# Mutating a nanobody against a PKHD-type hydroxylase

The target was a PKHD-type hydroxylase from Bacteroidota.

Target sequence: MAIFKPFRQVQQIKRKDLNHDLVDYVCLPGCFNAAEVQAIRTLWNDAEAEDSRVNVSGVAKDYSELRKSRVMFIDAMKENDWIYNRLAEACLQVNMNRFKFDITGFQTKLQLATYGPDDFFEWHMDYGVGDVSDRKLSITVQLSDPSEYEDGDLQFMINHKAFSAPKELGTAIIFPSYAMHRVLPVASGQRQSIVGWIGGAPFR

Starting nanobody, numbered sequentially: QVQLVESGGGLVQPGRSLRLSCAASGYTIRFFLVAWYRQAPGKQRELVASIAALGKTDYADSVKGRFTISRDNGKNTVYLQMNSLKPEDTAVYYCNVQNSKYWGQGTQVTVSS

Structure prediction before any mutation:
């Protein structure tokens, strides 16, 4: 029976195309070291930060029931090239090895996000209609040591179950932009991350 | 903050060549796909050519073999080399960075006797 593959029949159930893990993201520990993380965090400027928004029907809006955080955009300027390069290289290698999407480059500016107490991002996909319809890969890098905050896990929904992603400082999590994910409310402290999106051709 | 400046347009006879430039300031464009569009009077803006961050190019069928898109990341500039120009290539040409709201002012290309 093709729809039933007993777990004990390893040779019959192990094919290159099958995903036997429960998660569909790639974890890259040490994407930035501690000093590099600090350099990125130093870019944060409260005067340039703004309340986060969500894409609703192709238009970005303030929608605090779905997302609450402070965000700052990292301009693609020469002094920030090293950040863009690191994330681009990570996404390129992961795409070549795992997802194999047709990708073209960053879809928008990188976003530095700060979640303070009670801040969160409800279940969503980064892909959608309108301005985000060409997103293929999402990358987020943990910029807070886990000891700096409580709760605030990045979680993925896979087969109706929520799984917390790794949160070690400087770790990158790369995933398809259609993956359902959330950030749990931060109970205390601050959780910082840098996020980016890679665009490309329609999914096939 | 971001400025895109198209240049290189003009009036030329059929069969001649022009080279358009899209220079960006306030934005390092090498991380992004950049595309050329054109809009003739009374028509919708159409994609002409694109170049991805890693150099992969794509062209509208109407310009394939005649137009070449290229980039010079050192000058933060994208070019459109337009050879064997035809009257139907007459349009305002615009460049755009992928999925951004960044548009230049455009540059007029007119191909006529």
């Amino acid at each position: 029976m093709a729809i039933f593959k007993p777990f004990r029949q390893v040779q019959q159930i192990k094919r290159k195309d099958l995903n036997h893990d429960l998660v569909d993201y790639v974890c890259l520990p040490g994407c930035f070291n501690a000093a590099e993380v600090q350099a990125i965090r130093t870019l944060w400027n409260d005067a340039e930060a703004e309340d986060s928004r969500v894409n609703v029907s192709g238009v970005a809006k303030d929608y605090s029931e779905l997302r609450k955080s402070r965000v700052m955009f990292i301009d693609a300027m020469k002094e920030n090239d090293w950040i863009y390069n690191r994330l681009a290289e990570a996404c390129l290698q992961v795409n070549m090895n795992r997802f194999k999407f047709d990708i073209t480059g960053f879809q928008t500016k990188l976003q530095l996000a700060t979640y303070g107490p009670d801040d969160f991002f409800e279940w969503h996909m980064d892909y959608g209609v309108g301005d985000v319809s060409d997103r293929k890969l999402s990358i987020t890098v943990q910029l807070s040591d886990p000891s700096e905050y409580e709760d605030g896990d990045l979680q993925f929904m896979i087969n109706h179950k929520a799984f917390s992603a790794p949160k070690e400082l400087g770790t990158a999590i790369i995933f398809p932009s259609y993956a359902m994910h959330r950030v749990l409310p931060v109970a205390s402290g601050q959780r910082q991350s840098i996020v980016g999106w890679i665009g490309g051709a329609p999914f096939r | 903050q971001v400025q895109l400046v198209e240049s290189g347009g003009g009036l030329v006879q059929p069969g001649r060549s022009l080279r358009l430039s899209c220079a960006a300031s306030g934005y390092t464009i090498r991380f992004f796909l950049v595309a050329w569009y054109r809009q003739a009077p009374g028509k919708q803006r159409e994609l002409v050519a694109s170049i991805a961050a890693l150099g992969k190019t794509d062209y509208a069928d109407s310009v394939k073999g005649r137009f070449t898109i290229s980039r010079d990341n050192g000058k933060n500039t994208v070019y459109l080399q337009m050879n064997s120009l035809k009257p139907e290539d007459t349009a305002v040409y615009y460049c755009n960075v992928q999925n951004s709201k960044y548009w230049g002012q455009g540059t007029q290309v007119t191909v006529s006797s």

All structures and binding changes here were predicted by a computational model, not measured.

## Variant 1: Arg30Ser, Phe32Gly, Lys101His

In CDR1, Arg30 formed a salt bridge with target Asp81 and hydrogen-bonded to Asn85, while Phe32 packed against target Ala76 and Phe106. Lys101 in CDR3 paired with target Asp131. The calculation strongly disfavored this variant and found no reliable binding mode. Losing charge pairing and aromatic packing together was probably too costly.

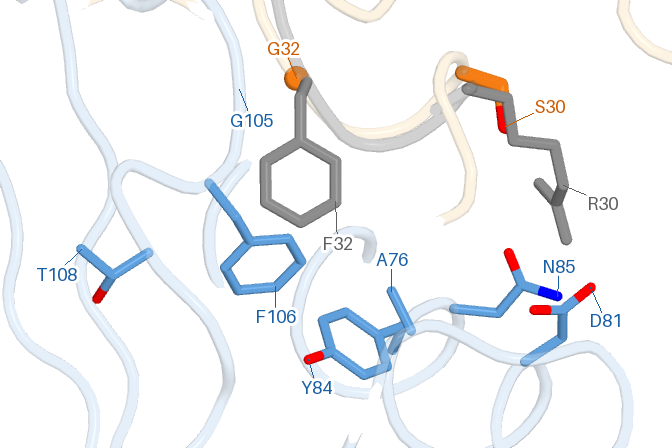
Phe32Gly and Arg30Ser overlaid on the earlier pose near target Ala76, Asp81 and Phe106, with old side chains gray, new ones orange and target residues blue. Throughout, dashed lines are the polar contacts of just the one model drawn; the text counts only contacts that most of the models share.

## Variant 2: Phe31Trp

Phe31 lay against Asp81, Tyr84 and Asn85 on a target helix, and its backbone hydrogen-bonded to target Phe106. Tryptophan was expected to enhance affinity greatly, and this became the working design.

Trp31 kept the backbone bond, packed against target Tyr84, Asn85, Ala88, Glu89, Leu92 and Phe106, and hydrogen-bonded to Asn85. The larger ring likely filled the space between helix and strand better, outweighing the loss of Arg30's polar contacts.

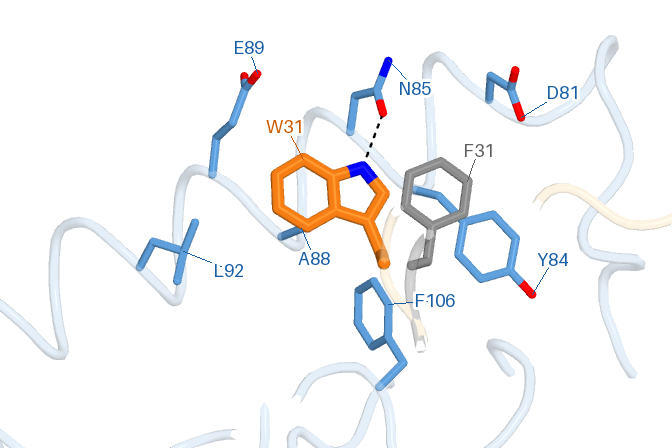
Phe31Trp with target Tyr84, Asn85, Ala88, Leu92 and Phe106.

## Variant 3: Thr28Ser, Trp31Tyr, Tyr59Asp

Thr28 in CDR1 bonded to target Asp81 and the Ala76 backbone, Trp31 spanned helix and strand, and Tyr59 in CDR2 had no stable contact. The combination was computed to be unfavorable.

The pose moved and Ser28 lost target Asp81. Tyr31 bonded to that aspartate but fell short of Glu89 and Leu92, so shorter reach may have contributed.

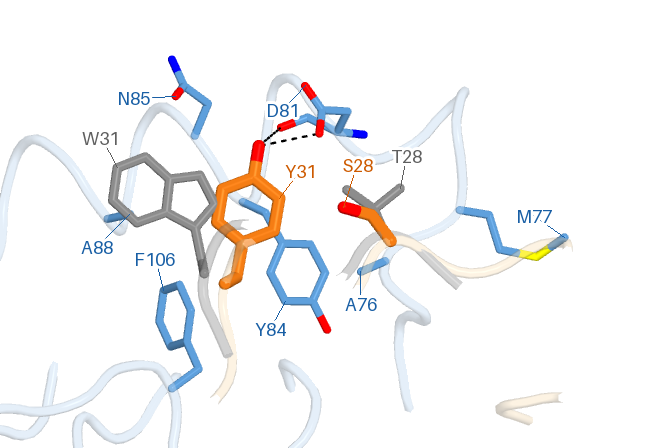
Trp31Tyr and Thr28Ser with target Ala76, Asp81, Tyr84 and Phe106.

## Variant 4: Gly26Ser, Phe32Ile

Gly26 in CDR1 only grazed target Ala76 and Met77, while Phe32 rested on Ala76, Tyr84 and Phe106. The pair was predicted to be advantageous and joined the working design.

In a shifted pose, Ser26 packed on target Met77 and made a backbone bond to Lys78. Ile32 gave up target Phe106, but binder Leu33 gained a backbone bond to it. Better seating of CDR1 plausibly explained the gain.

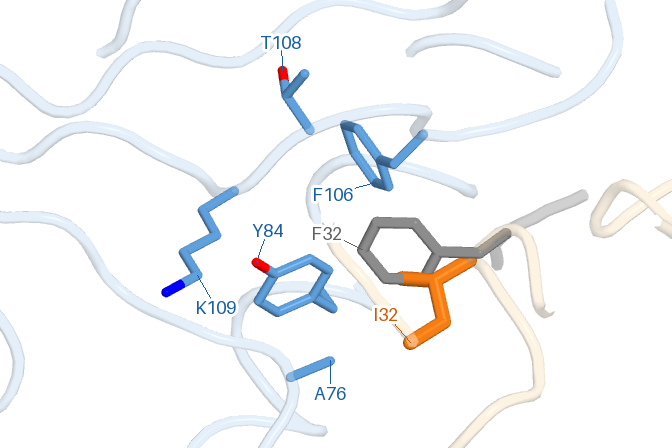
Phe32Ile with target Ala76, Tyr84 and Phe106.

## Variant 5: Ser26Phe, Thr28Ser

Ser26 contacted target Met77 and Lys78; Thr28 contacted Ala76 and packed on Asp81. This variant was inferior by the score.

Ser28 added a hydrogen bond to target Asp81, but Phe26 lost Met77. The ring may have added bulk without finding a partner.

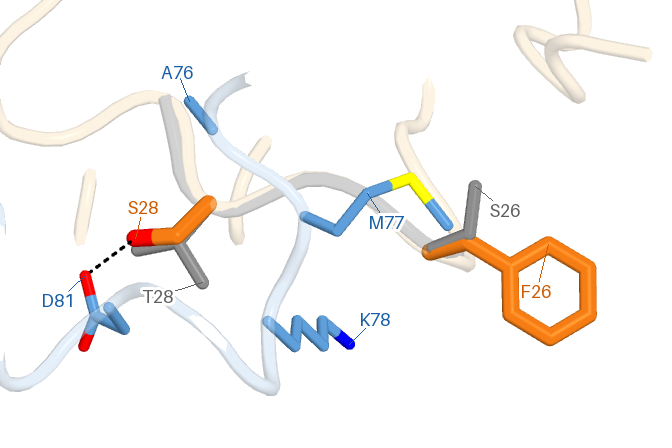
Thr28Ser and Ser26Phe with target Ala76, Met77, Lys78 and Asp81.

## Variant 6: Ser26Gly, Leu54Tyr

Ser26 sat against target Met77, and Leu54 in CDR2 packed on target Ile103 and Thr104, with a backbone bond to the latter. These mutations were expected to reduce affinity sharply.

Gly26 lost target Met77. Tyr54 reached target Leu92 and Gly105 but lost the backbone bond, while binder Trp31 left Leu92 and stopped packing on Phe106. Tyrosine may have crowded the tryptophan.

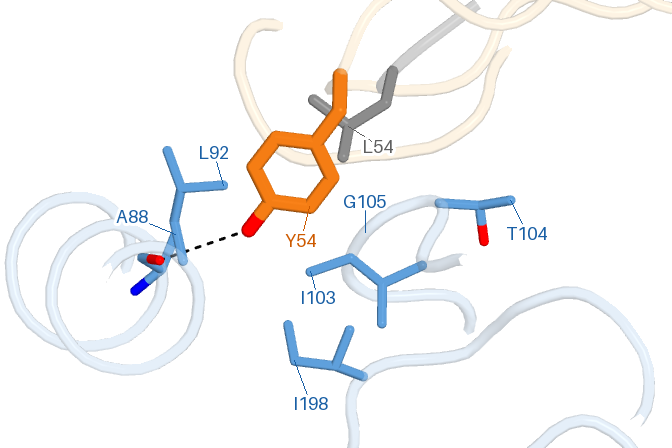
Leu54Tyr with target Leu92, Ile103, Thr104 and Gly105.

## Variant 7: Thr28Ser, Ile32Met, Leu33Gly

Within CDR1, Thr28 contacted target Ala76 and Asp81, Ile32 packed on Ala76 and Tyr84, and Leu33 made a backbone bond to Phe106. The calculation favored the set, which became the working design.

Ser28 hydrogen-bonded to target Asp81, Met32 packed on Phe106, and Gly33 merely brushed it. Elsewhere, binder Val2, Leu54 and Asn99 gained target Met77, Leu92 and Gln107, respectively. Flexible methionine and reduced bulk may have let the loops settle, though no mutation could be credited alone.

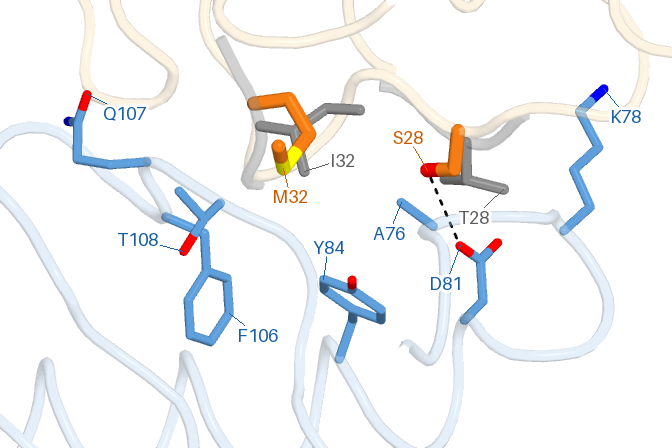
Thr28Ser and Ile32Met with target Ala76, Asp81, Tyr84 and Phe106.

## Variant 8: Ser26Thr, Tyr27Arg

Ser26 made a backbone bond to target Lys78, and neighboring Tyr27 packed on Ala76. The pair was predicted to be severely damaging, with no dependable pose. Arginine may have been a poor substitute for a ring on this small nonpolar contact, or threonine's branching may have strained the loop.

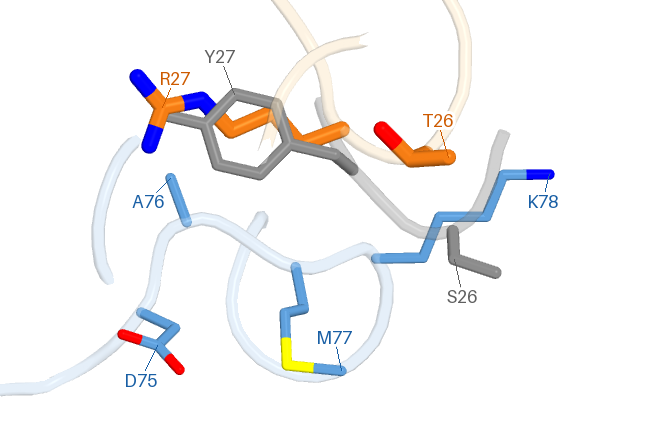
Tyr27Arg and Ser26Thr with target Ala76, Met77 and Lys78.

## Variant 9: Ser26Gly, Met32Phe, Leu54Asn

Ser26 bonded to target Lys78, Met32 packed on Phe106, and Leu54 covered Leu92, Ile103 and Thr104. The result was far inferior by the score.

The pose changed, and Phe32 packed more widely. However, Gly26 lost target Lys78, Asn54 gave up Leu92 while bonding to the Ile103 backbone, and binder Ser28 and Trp31 lost their side-chain hydrogen bonds to Asp81 and Asn85. The new contacts apparently could not compensate.

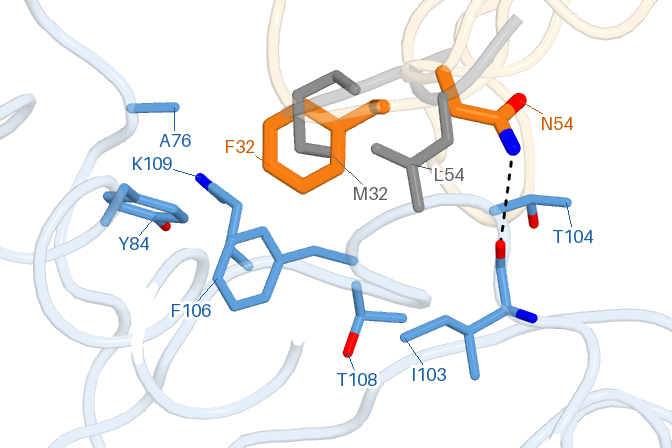
Met32Phe and Leu54Asn with target Tyr84, Ile103, Thr104 and Phe106.

## Variant 10: Tyr27Trp, Ala53Leu, Leu54Arg

Tyr27 rested on target Ala76. In CDR2, Ala53 and Leu54 both made backbone bonds to target Thr104. Enlarging all three was computed to be highly unfavorable.

Trp27 moved to target Thr108 and Lys109, Leu53 packed on Leu92 and Gly105, and Arg54 formed a salt bridge with Glu89 but left Thr104. The bulk probably forced the accompanying change of pose, which broke CDR1's bonds from Ser26 to target Lys78 and from Ser28 to Asp81.

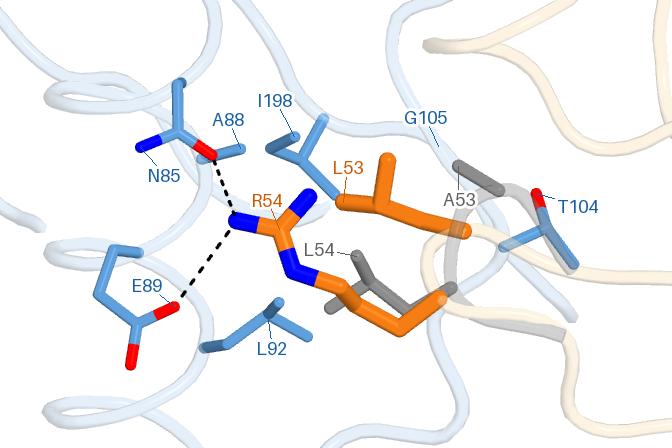
Leu54Arg and Ala53Leu near target Glu89, Leu92 and Thr104, with the old binder overlaid on the new pose.

## Variant 11: Ser26Lys

Ser26 contacted target Lys78 through its backbone alone. Lysine was predicted to be tolerated, with essentially no change, and the working design kept serine. The backbone bond persisted, and the flexible side chain presumably pointed into solvent.

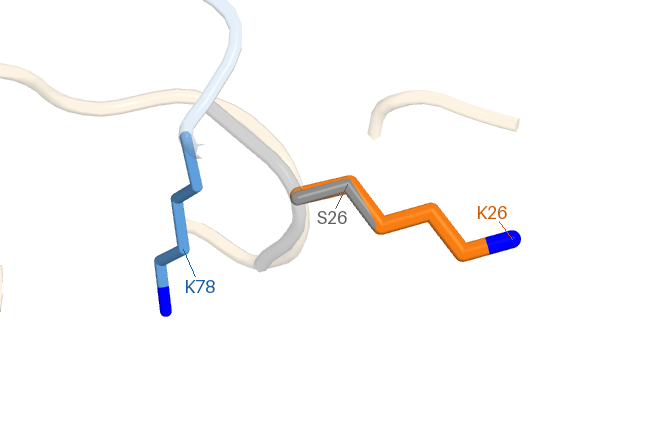
Ser26Lys with target Lys78.

## Variant 12: Ser26Val, Gly33Asp, Leu54Gln

Ser26 bonded to target Lys78, Gly33 lay just within reach of Phe106, and Leu54 packed on Leu92, Ile103 and Thr104. The calculation heavily disfavored the variant and could not place it reliably. Putting a charge and an amide beside largely nonpolar surface was one plausible cause.

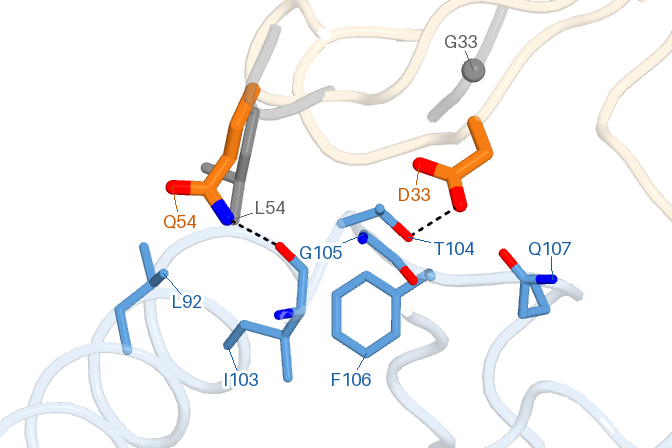
Leu54Gln and Gly33Asp with target Leu92, Ile103, Thr104 and Phe106.

## Variant 13: Tyr27Arg, Ala52Lys, Tyr102Phe

Tyr27 packed on target Ala76, Ala52 in CDR2 on Thr104, and Tyr102 in CDR3 on Asp75, to which it also hydrogen-bonded. A large drop in affinity was expected, and no convincing complex emerged. Arg27 again came with a lost pose, but lysine's bulk or the missing tyrosine hydroxyl could also have mattered.

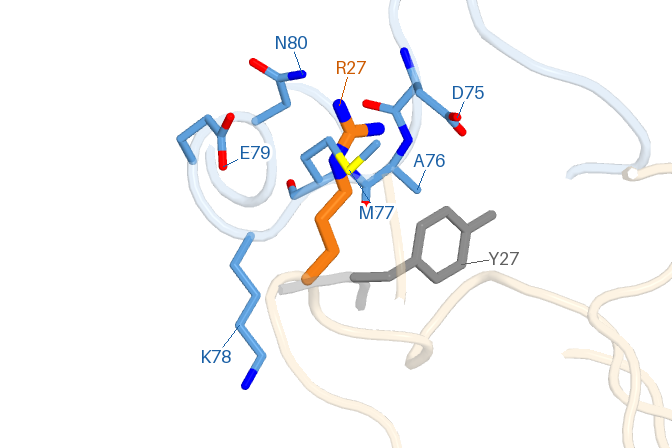
Tyr27Arg overlaid on the earlier pose near target Asp75, Ala76 and Met77.

## Variant 14: Tyr27Leu, Ser28Leu, Gln98Glu

Tyr27 and Ser28 both contacted target Ala76, Ser28 also bonded to Asp81, and Gln98 in CDR3 skimmed Gln107. This set was predicted to be very damaging, leaving the binding mode uncertain. Leucine at 28 could not replace the hydroxyl facing target Asp81, which may have been part of the cost.

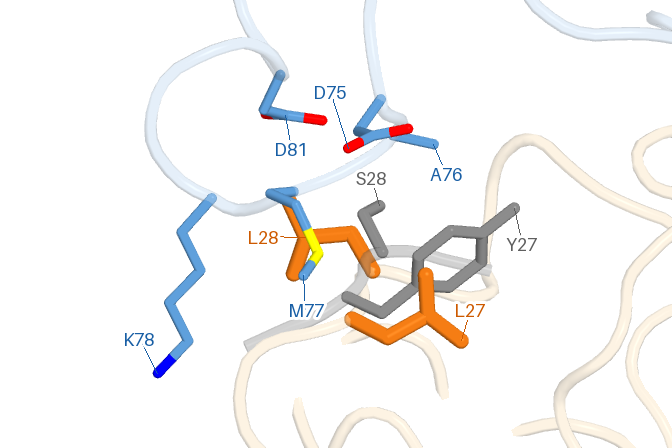
Ser28Leu and Tyr27Leu with target Ala76, Met77 and Asp81.

## Variant 15: Ser26Trp

Ser26's only contact was its backbone bond to target Lys78. Tryptophan was computed to be unfavorable. That bond survived and the ring gained no partner, so the contacts left the penalty unexplained.

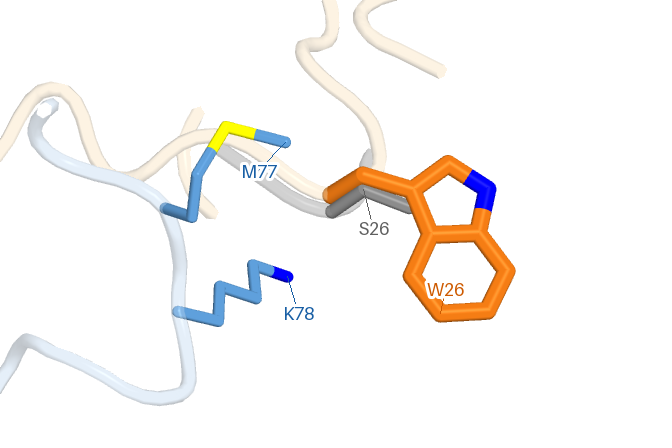
Ser26Trp with target Met77 and Lys78.

## Variant 16: Ser28Gly

Ser28 bonded to target Ala76 through its backbone and to Asp81 through its hydroxyl. Glycine proved far inferior by the score.

The backbone bond remained, but the Asp81 contact vanished, despite binder Tyr27 gaining target Asp75 and Met77. Serine likely helped anchor the loop, and glycine may also have loosened it.

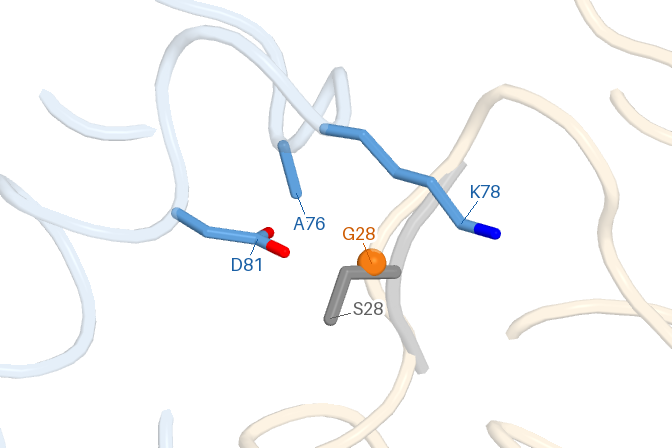
Ser28Gly with target Ala76, Lys78 and Asp81.

## The final design

Variant 7 was the best overall, carrying Gly26Ser, Thr28Ser, Phe31Trp, Phe32Met and Leu33Gly relative to the start. Its interface was confidently modelled and its predicted binding much improved.

Final sequence: QVQLVESGGGLVQPGRSLRLSCAASSYSIRWMGVAWYRQAPGKQRELVASIAALGKTDYADSVKGRFTISRDNGKNTVYLQMNSLKPEDTAVYYCNVQNSKYWGQGTQVTVSS

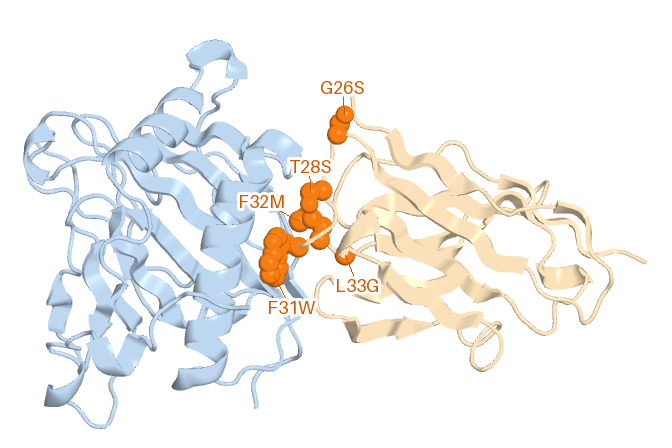
The final complex, with the target pale blue, the binder pale orange and side chains differing from the start as orange spheres.

## What the predictions favor for this target

The clearest preferences were tryptophan at binder position 31, between the target's Tyr84–Leu92 helical stretch and Phe106, and a small hydroxyl side chain at 28, facing target Asp81. Position 26 contributed a backbone bond to target Lys78 and accepted serine or lysine, while large aromatics were disfavored.

Evidence from combined mutations was less direct. It favored Tyr27 on target Ala76, Met32 and Gly33 beside Phe106, and small residues at 52 and 53 along Thr104. Leucine suited position 54, against target Leu92 and Ile103. In CDR3, Asn99 and Tyr102 supplied hydrogen bonds to target Gln107 and Asp75.

The predictions argued against removing the side chain at 28, replacing Tyr27, or putting bulky, polar or charged substitutes into positions 52–54. New salt bridges or broader packing did not pay off when the backbone bonds to the target's loop and strand were disrupted.